The target is the thiol:disulfide interchange protein DsbA from Shigella flexneri.

Target sequence: AQYEDGKQYTTLEKPVAGAPQVLEFFSFFCPHCYQFEEVLHISDNVKKKLPEGVKMTKYHVNFMGGDLGKDLTQAWAVAMALGVEDKVTVPLFEGVQKTQTIRSASDIRDVFINAGIKGEEYDAAWNSFVVKSLVAQQEKAAADVQLRGVPAMFVNGKYQLNPQGMDTSNMDVFVQQYADTVKYLSEEK

Starting nanobody, numbered sequentially rather than by an antibody scheme: EVQLVESGGGLVQAGGSLRLSCAASGFTVSSYKMGWYRQAPGKQRVVVASITPSGSTKYANSVKGRFTISRDNAKNTVYLQMNSLKPEDTAVYYCARIDYDPVMISFSWGQGTQVTVSS

This is the structural model for those sequences.
Amino acid sequence: AQYEDGKQYTTLEKPVAGAPQVLEFFSFFCPHCYQFEEVLHISDNVKKKLPEGVKMTKYHVNFMGGDLGKDLTQAWAVAMALGVEDKVTVPLFEGVQKTQTIRSASDIRDVFINAGIKGEEYDAAWNSFVVKSLVAQQEKAAADVQLRGVPAMFVNGKYQLNPQGMDTSNMDVFVQQYADTVKYLSEEK
Amino acid sequence: EVQLVESGGGLVQAGGSLRLSCAASGFTVSSYKMGWYRQAPGKQRVVVASITPSGSTKYANSVKGRFTISRDNAKNTVYLQMNSLKPEDTAVYYCARIDYDPVMISFSWGQGTQVTVSS
Repeated sequence: AQYEDGKQYTTLEKPVAGAPQVLEFFSFFCPHCYQFEEVLHISDNVKKKLPEGVKMTKYHVNFMGGDLGKDLTQAWAVAMALGVEDKVTVPLFEGVQKTQTIRSASDIRDVFINAGIKGEEYDAAWNSFVVKSLVAQQEKAAADVQLRGVPAMFVNGKYQLNPQGMDTSNMDVFVQQYADTVKYLSEEK
Repeated sequence: EVQLVESGGGLVQAGGSLRLSCAASGFTVSSYKMGWYRQAPGKQRVVVASITPSGSTKYANSVKGRFTISRDNAKNTVYLQMNSLKPEDTAVYYCARIDYDPVMISFSWGQGTQVTVSS
């Protein structure tokens, strides 16, 4: 068959009820996640192949970057709560990996300020119950799928993309295969 | 099959020392980046120390000068020597193999060993 369990995807032993339709995990410390976002544009290419209205969810993970990694999970919750993911994603990746100017929670805050978010609004969100809840949701989602590595993508809480089973010799081909697999899985029951 | 088995945890008084061991099977520890991580109650798992195939080491700031990661290639085992232990070091300690490939980074974990530091 064109798509096979164990090739382009794997099937979770314990499906997660109520999981987001398309769930992506990443870390701002992860070099492959940087490439997925800024070079390959995986999320955008996947979105283009999915029906309008299919929600894509992207969560940050704690297991890279030590204490700063945890701070970035909370900052990502702020970005989600304020709807500013698109404004801060690139500067956060570049500040962590390219310029290495992000060394503390204060440096993370500066990225949001430079992106046009008011300091009072950022601080209120950072300390809010909504952000605390979003941090817990990110952590629970990763635990529910027994996440071992990033970047990762899951469909309907049942399937995990298996990029190791895809052709990585040509990255344009890889991106299309990745997006086509997500589309296929989104149509599976 | 990749397996990592931690041992050497226990109860120790502040200022004391413990040596954790991670016995690996199914792969050669010197061929991979290896790490020690810890998870305190209610907190996330965070890196403590790592060692590369070439032998280069890195440490979290909170443990620099007190903890030493090392390996014994003949025994296929990774160690964490923990000196001058503090109550804040209380956690479950996990050994990890860290994998890189063209499209992702992933971790293989042991089951963990409890370290409890009393004051």

All structures and binding outcomes here are computed predictions, not measurements.

## Round 1

Is the interaction with the target likely to be reinforced by Ile105Tyr, in the nanobody's CDR3 loop?

Result: No, it is predicted to be undermined. Neither design settles into a reliable position on the target, so contacts cannot explain the difference. The starting design remains the running best.

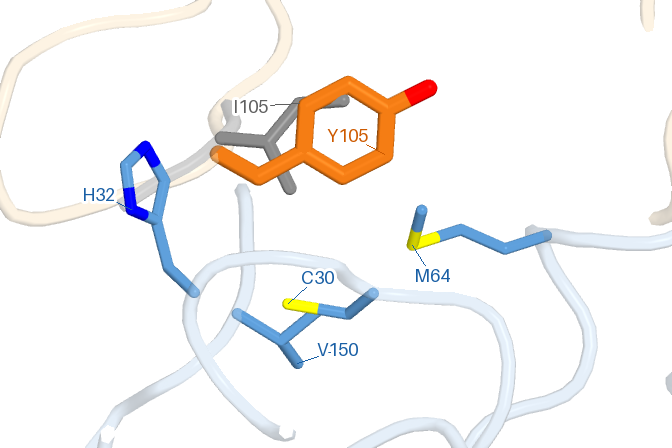
Ile105Tyr, with the old side chain in gray, the new one in orange, and target residues Cys30, His32, Met64 and Val150 in blue. Dashes in these pictures mark polar contacts in a single prediction; the text follows the consensus of the predictions, so the two can differ.

## Round 2

Do the CDR3 substitutions Pro102Thr, Ile105Ser and Ser106Trp together tend to improve or spoil binding?

Result: They tend to spoil predicted binding. The binder's placement is uncertain before and after, and no single change can be blamed. All three are dropped.

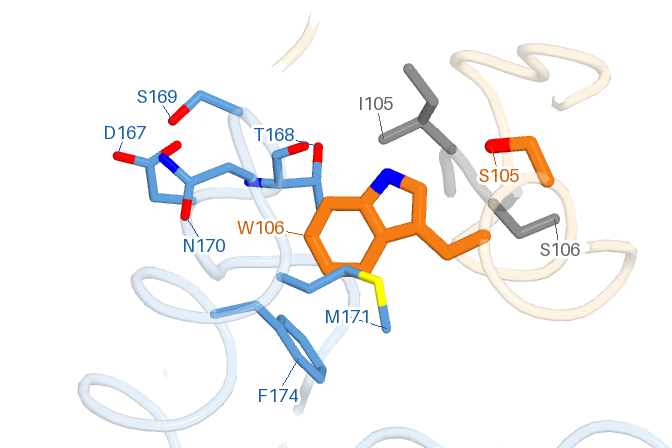
Ser106Trp and Ile105Ser near target Thr168, Met171 and Phe174, with the old binder laid onto the new pose.

## Round 3

Is binding impaired by Val103Tyr in CDR3?

Result: Yes, predicted binding is impaired. A small branched side chain becomes a large aromatic one, but there is still no trustworthy pose to show why that hurts. Val103 stays.

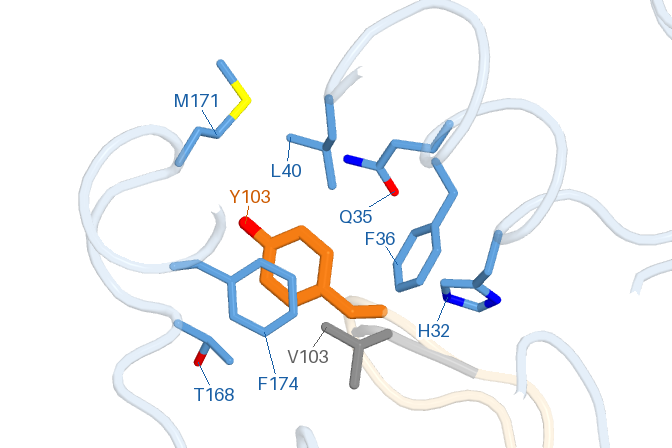
Val103Tyr with target residues including His32, Phe36, Met171 and Phe174.

## Round 4

Is Asp101Leu, in CDR3, likely to reinforce the interaction?

Result: Yes, the modelled interaction is reinforced, and this becomes the running best. The previously unsettled binder now has a defined position, with Leu101 resting against target Gln164 and its backbone hydrogen bonding to target His32. Trading a charge for a hydrophobic surface may help this version of the loop settle.

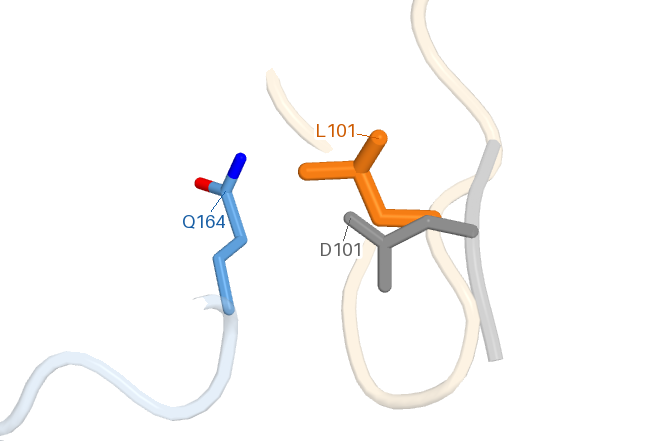
Asp101Leu beside target Gln164.

## Round 5

Does Leu101His, at the same position, tend to improve or spoil binding?

Result: It spoils predicted binding badly. The pose in which Leu101 meets target His32 and Gln164 gives way to an uncertain one. Histidine, like the original aspartate, is more polar than leucine, which may suit the loop poorly as it stands. Leu101 is kept.

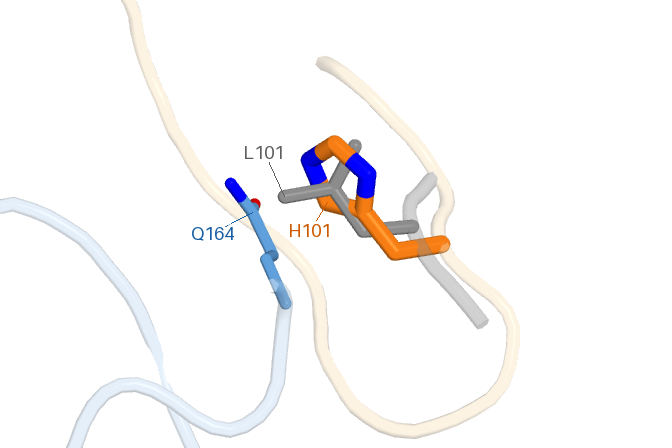
Leu101His beside target Gln164.

## Round 6

Is binding impaired by Ser106Trp in CDR3?

Result: Yes, it is predicted to be severely impaired. Ser106 only grazes target Arg148 and Gly149, yet with tryptophan the binder can no longer be placed reliably. A position with little contact may still lack room for a rigid double ring. Ser106 stays.

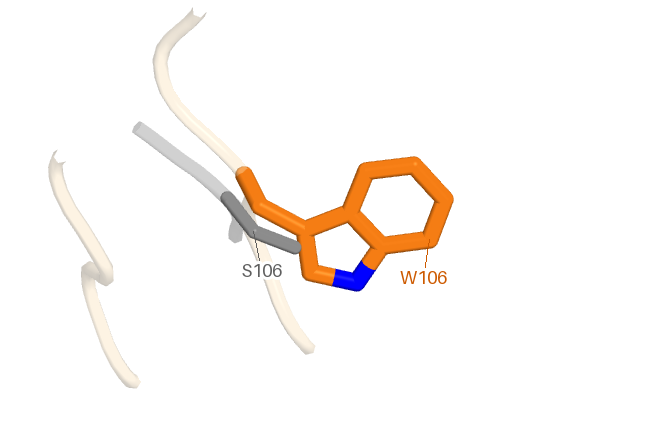
Ser106Trp, with the old binder laid onto the new pose and no target residue close enough to draw.

## Round 7

Is the interaction likely to be reinforced by Ile105Phe in CDR3?

Result: No, it is expected to be greatly undermined. Ile105 lies against target Cys30 and Met64 and pairs its backbone with that of target Val150, whereas phenylalanine yields no dependable pose. Together with the earlier tyrosine, this suggests that the site prefers an aliphatic side chain to a ring. Ile105 is retained.

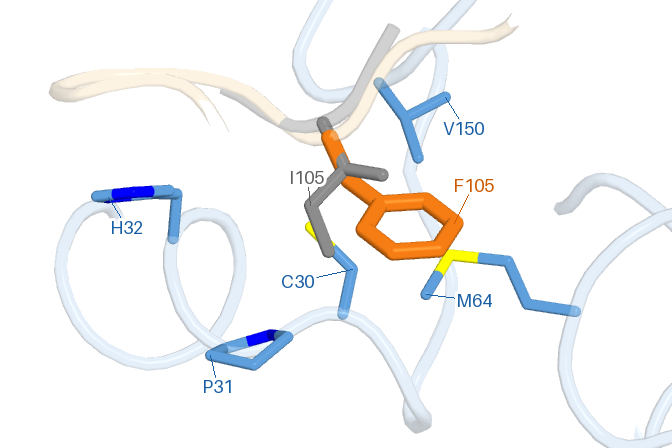
Ile105Phe with target Cys30, Pro31, His32, Met64 and Val150.

## Round 8

Do Ile98Val, Tyr100Asp and Leu101Asp, all in CDR3, tend to improve or spoil binding?

Result: They improve predicted binding greatly, and all three enter the running best. Tyr100 has no lasting contact with the target, but Asp100 hydrogen bonds to target His32. Asp101 keeps leucine's backbone bond to His32 and its packing against target Gln164, and adds a hydrogen bond to that glutamine. Position 98 makes no consistent contact in either form. In the binder's framework, Gln44 shifts from target Asn62 and Glu139 to Gly66 and Asp67.

Carboxylates are good hydrogen bond acceptors for histidine and glutamine, which plausibly contributes, although no one substitution can take the credit. Notice that Asp101 is the starting residue, so its value seems to depend on its neighbors.

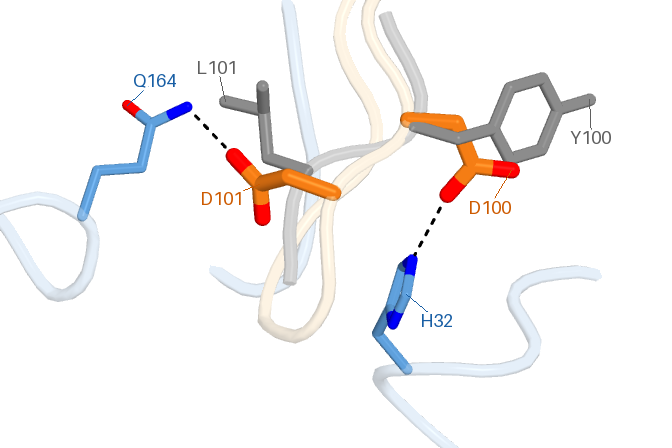
Leu101Asp and Tyr100Asp with target His32 and Gln164.

## Round 9

Is binding impaired by Met104Thr in CDR3?

Result: Not at all; predicted binding is enhanced, and Thr104 joins the running best. Met104 leans on target Gly149 and Gln164, while Thr104 instead hydrogen bonds through its backbone to target His32. Binder Asp101 also stops packing against Gln164. The smaller side chain may let the main chain approach His32, a gain that seems to outweigh the lost packing.

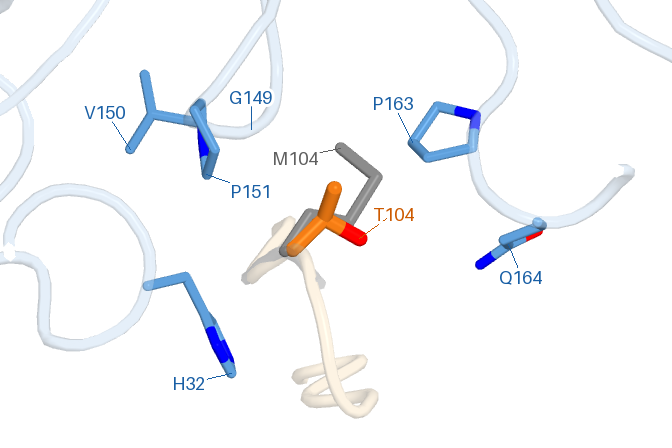
Met104Thr with target residues including His32, Gly149 and Gln164.

## Round 10

Are the CDR3 substitutions Thr104Ile, Ile105Pro and Phe107Trp likely to reinforce the interaction?

Result: No, the modelled interaction is sharply undermined. In the running best, these positions make backbone bonds to target His32, Val150 and Arg148, respectively, while the variant has no convincing placement. Proline lacks a backbone NH and could disrupt the pairing with Val150, but its effect is not isolated. None of the three is kept.

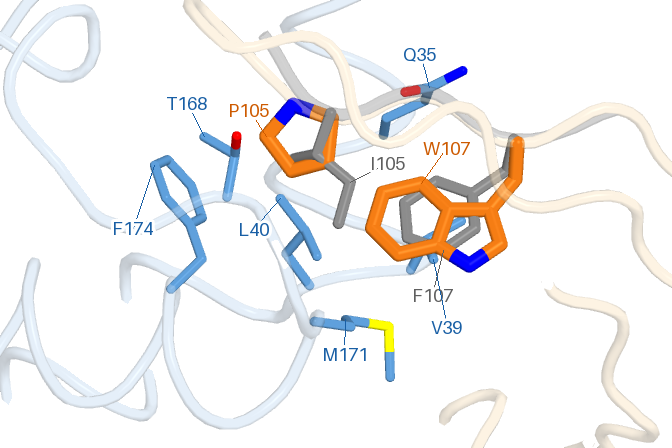
Ile105Pro and Phe107Trp near target Gln35, Leu40, Met171 and Phe174, with the old binder laid onto the new pose.

## Round 11

Does Asp100Ser, in CDR3, tend to improve or spoil binding?

Result: It spoils predicted binding by a wide margin. Asp100 hydrogen bonds to target His32, and with serine the whole pose becomes uncertain. Serine is shorter and uncharged, so it probably cannot stand in for the carboxylate. Asp100 stays.

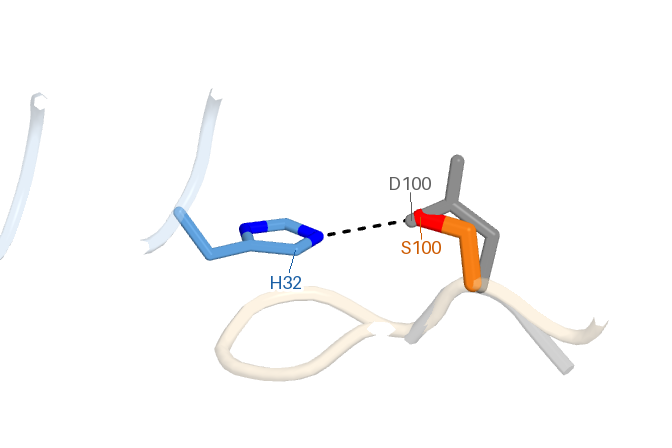
Asp100Ser beside target His32.

## Round 12

Is binding impaired by Phe107Met in CDR3?

Result: Yes, computed binding is heavily impaired, so Phe107 stays. The contacts do not readily explain it. Both residues sit against target Phe63 and pair backbones with target Arg148, and the variant even gains hydrogen bonds to Arg148 from binder Met107 and Ser108. Possible costs are the loss of aromatic packing and a new closeness between binder Arg97 and target Arg148, both positively charged.

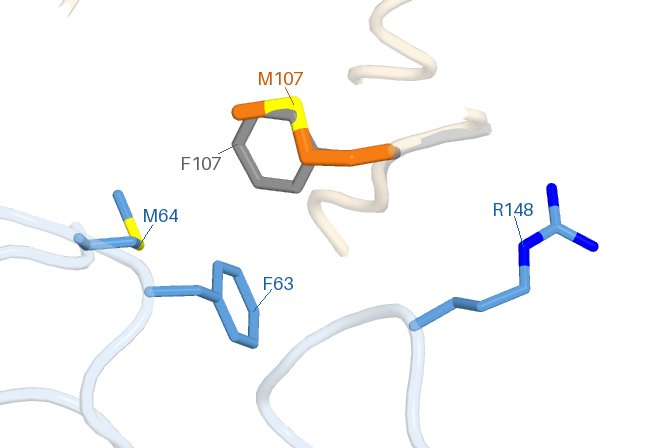
Phe107Met with target Phe63, Met64 and Arg148.

## Round 13

Is the interaction likely to be reinforced by Pro102His, Val103Met and Ile105Gln in CDR3?

Result: No, it is predicted to be strongly undermined, and the set is discarded. His102 gains contacts with target Pro163, Gln164 and Thr168. Met103 keeps valine's packing against target Pro163, Thr168 and Phe174 and also reaches Phe36 and Met171.

However, binder positions 101 and 102 lose their backbone bonds to target His32. Gln105 still pairs with target Val150 but gives up isoleucine's packing against His32 and Met64. These losses may outweigh the gains, though the three substitutions cannot be judged separately.

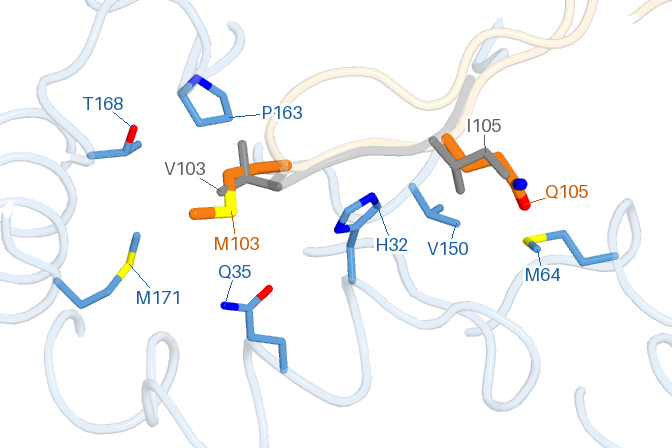
Val103Met and Ile105Gln with target residues including His32, Met64, Val150, Pro163 and Met171.

## Round 14

Does Ser106Gln, in CDR3, tend to improve or spoil binding?

Result: In the prediction, it seems to do neither. Where serine only brushes target Arg148 and Gly149, glutamine rests on Gly149 and hydrogen bonds to its backbone. The cost of ordering a flexible polar side chain and stripping away its water may cancel that gain. The running best keeps Ser106.

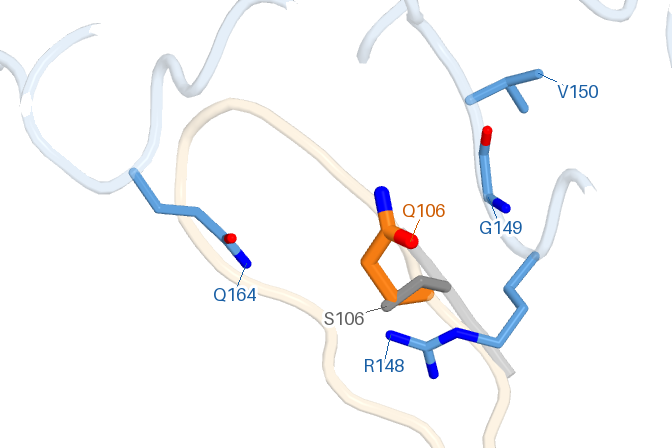
Ser106Gln with target Arg148, Gly149, Val150 and Gln164.

## Round 15

Is binding impaired by Lys33Glu in CDR1, combined with Thr104Met and Phe107Trp in CDR3?

Result: Yes, it is expected to be greatly impaired, and none is carried forward. Binder Lys33 has no persistent target contact, but Thr104 bonds to target His32 and Phe107 lies against target Phe63. The variant cannot be positioned with confidence. Restoring methionine undoes an earlier gain, although the charge reversal and the larger ring may also contribute.

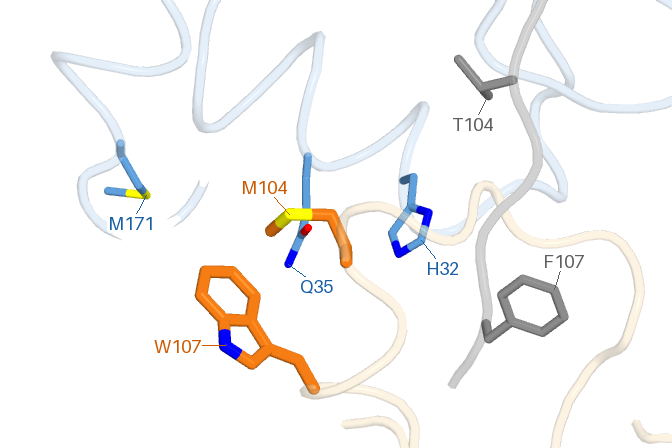
Thr104Met and Phe107Trp near target His32, Gln35 and Met171, with the old binder laid onto the new pose.

## Round 16

Is Pro102Tyr, in CDR3, likely to reinforce the interaction?

Result: No, the computed interaction is undermined. Tyrosine keeps the backbone bond to target His32 and adds packing against target Thr168 and Met171. Meanwhile, binder Val103 loses touch with Thr168, and binder Ile105 with target Met64. Proline's rigidity may hold these neighbors in place, and Pro102 is kept.

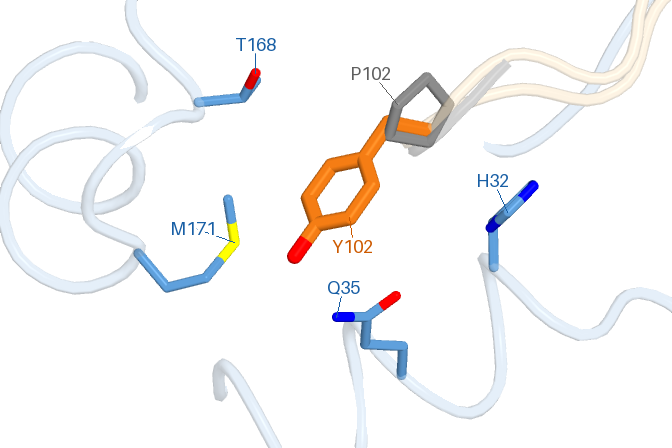
Pro102Tyr with target His32, Gln35, Thr168 and Met171.

## Round 17

Does Thr104Tyr, in CDR3, tend to improve or spoil binding?

Result: It tends to spoil predicted binding. Tyrosine spreads over target Gly149, Val150, Pro151 and Gln164, but the backbone bond to target His32 disappears. As with methionine, a larger side chain appears to gain packing at the price of a more useful hydrogen bond. Thr104 stays.

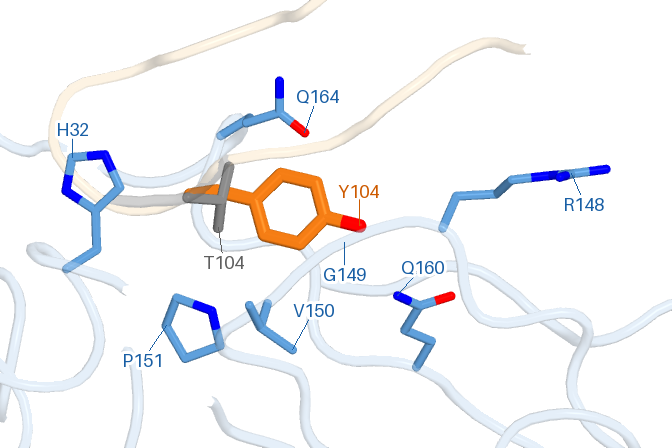
Thr104Tyr with target residues including His32, Gly149, Val150, Pro151 and Gln164.

## Round 18

Is binding impaired by Thr104Tyr, Ser106Leu and Phe107Trp together in CDR3?

Result: Yes, predicted binding is severely impaired, and the running best is unchanged. The arrangement with Thr104 at target His32, Ser106 near target Gly149 and Phe107 on target Phe63 gives way to no reliable pose. Tyr104 is unfavorable alone, and the larger drop here suggests a further cost from the added bulk at 106, 107 or both.

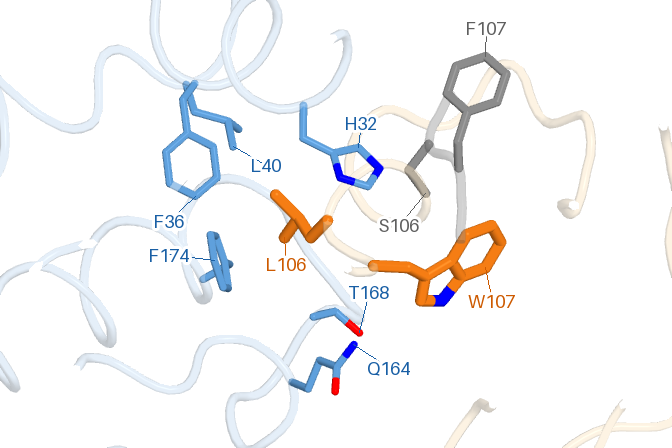
Ser106Leu and Phe107Trp near target His32, Phe36, Gln164 and Phe174, with the old binder laid onto the new pose.

## What the predictions favor

The overall best design comes from round 9: EVQLVESGGGLVQAGGSLRLSCAASGFTVSSYKMGWYRQAPGKQRVVVASITPSGSTKYANSVKGRFTISRDNAKNTVYLQMNSLKPEDTAVYYCARVDDDPVTISFSWGQGTQVTVSS

It carries Ile98Val, Tyr100Asp and Met104Thr, with position 101 back at its original aspartate. It is predicted to bind far better than the start, and its modelled interface is moderately confident.

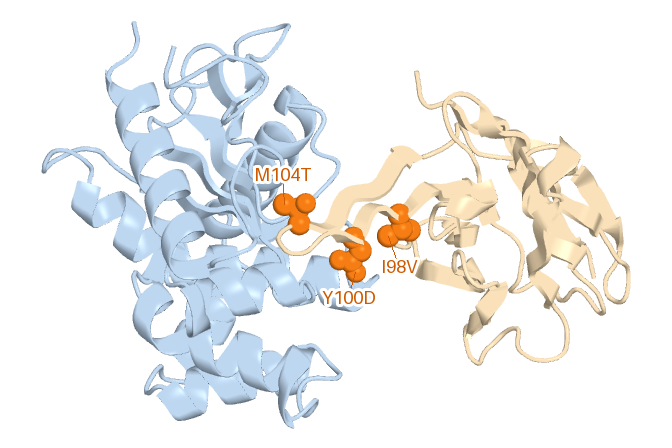
The whole final complex, with the target in pale blue, the binder in pale orange and the side chains that differ from the start as orange spheres.

The predictions favor a CDR3 that surrounds target His32 with hydrogen bonds, from the side chain of Asp100 and the backbones of Asp101, Pro102 and Thr104. That points to a carboxylate at 100, proline at 102 and a small residue such as threonine at 104. In this setting, aspartate at 101 also bonds to target Gln164.

Hydrophobic residues complete the loop's modelled grip. Binder Val103 meets target Pro163, Thr168 and Phe174, the aliphatic Ile105 meets target His32 and Met64, and the aromatic Phe107 meets target Phe63. The backbones of 105 and 107 pair with target Val150 and Arg148. In the framework, Lys43 forms a salt bridge with target Asp67 and Gln44 rests against target Gly66, Asp67 and Lys70, though neither binder position is varied.

The predictions disfavor aromatic rings at 105, tyrosine at 102, 103 or 104, tryptophan at 106, serine at 100 and methionine at 107. Tryptophan at 107 appears only in combinations, all of which fare much worse. Above all, they favor preserving the bonds to target His32 and the existing hydrophobic fit over adding contacts with larger side chains.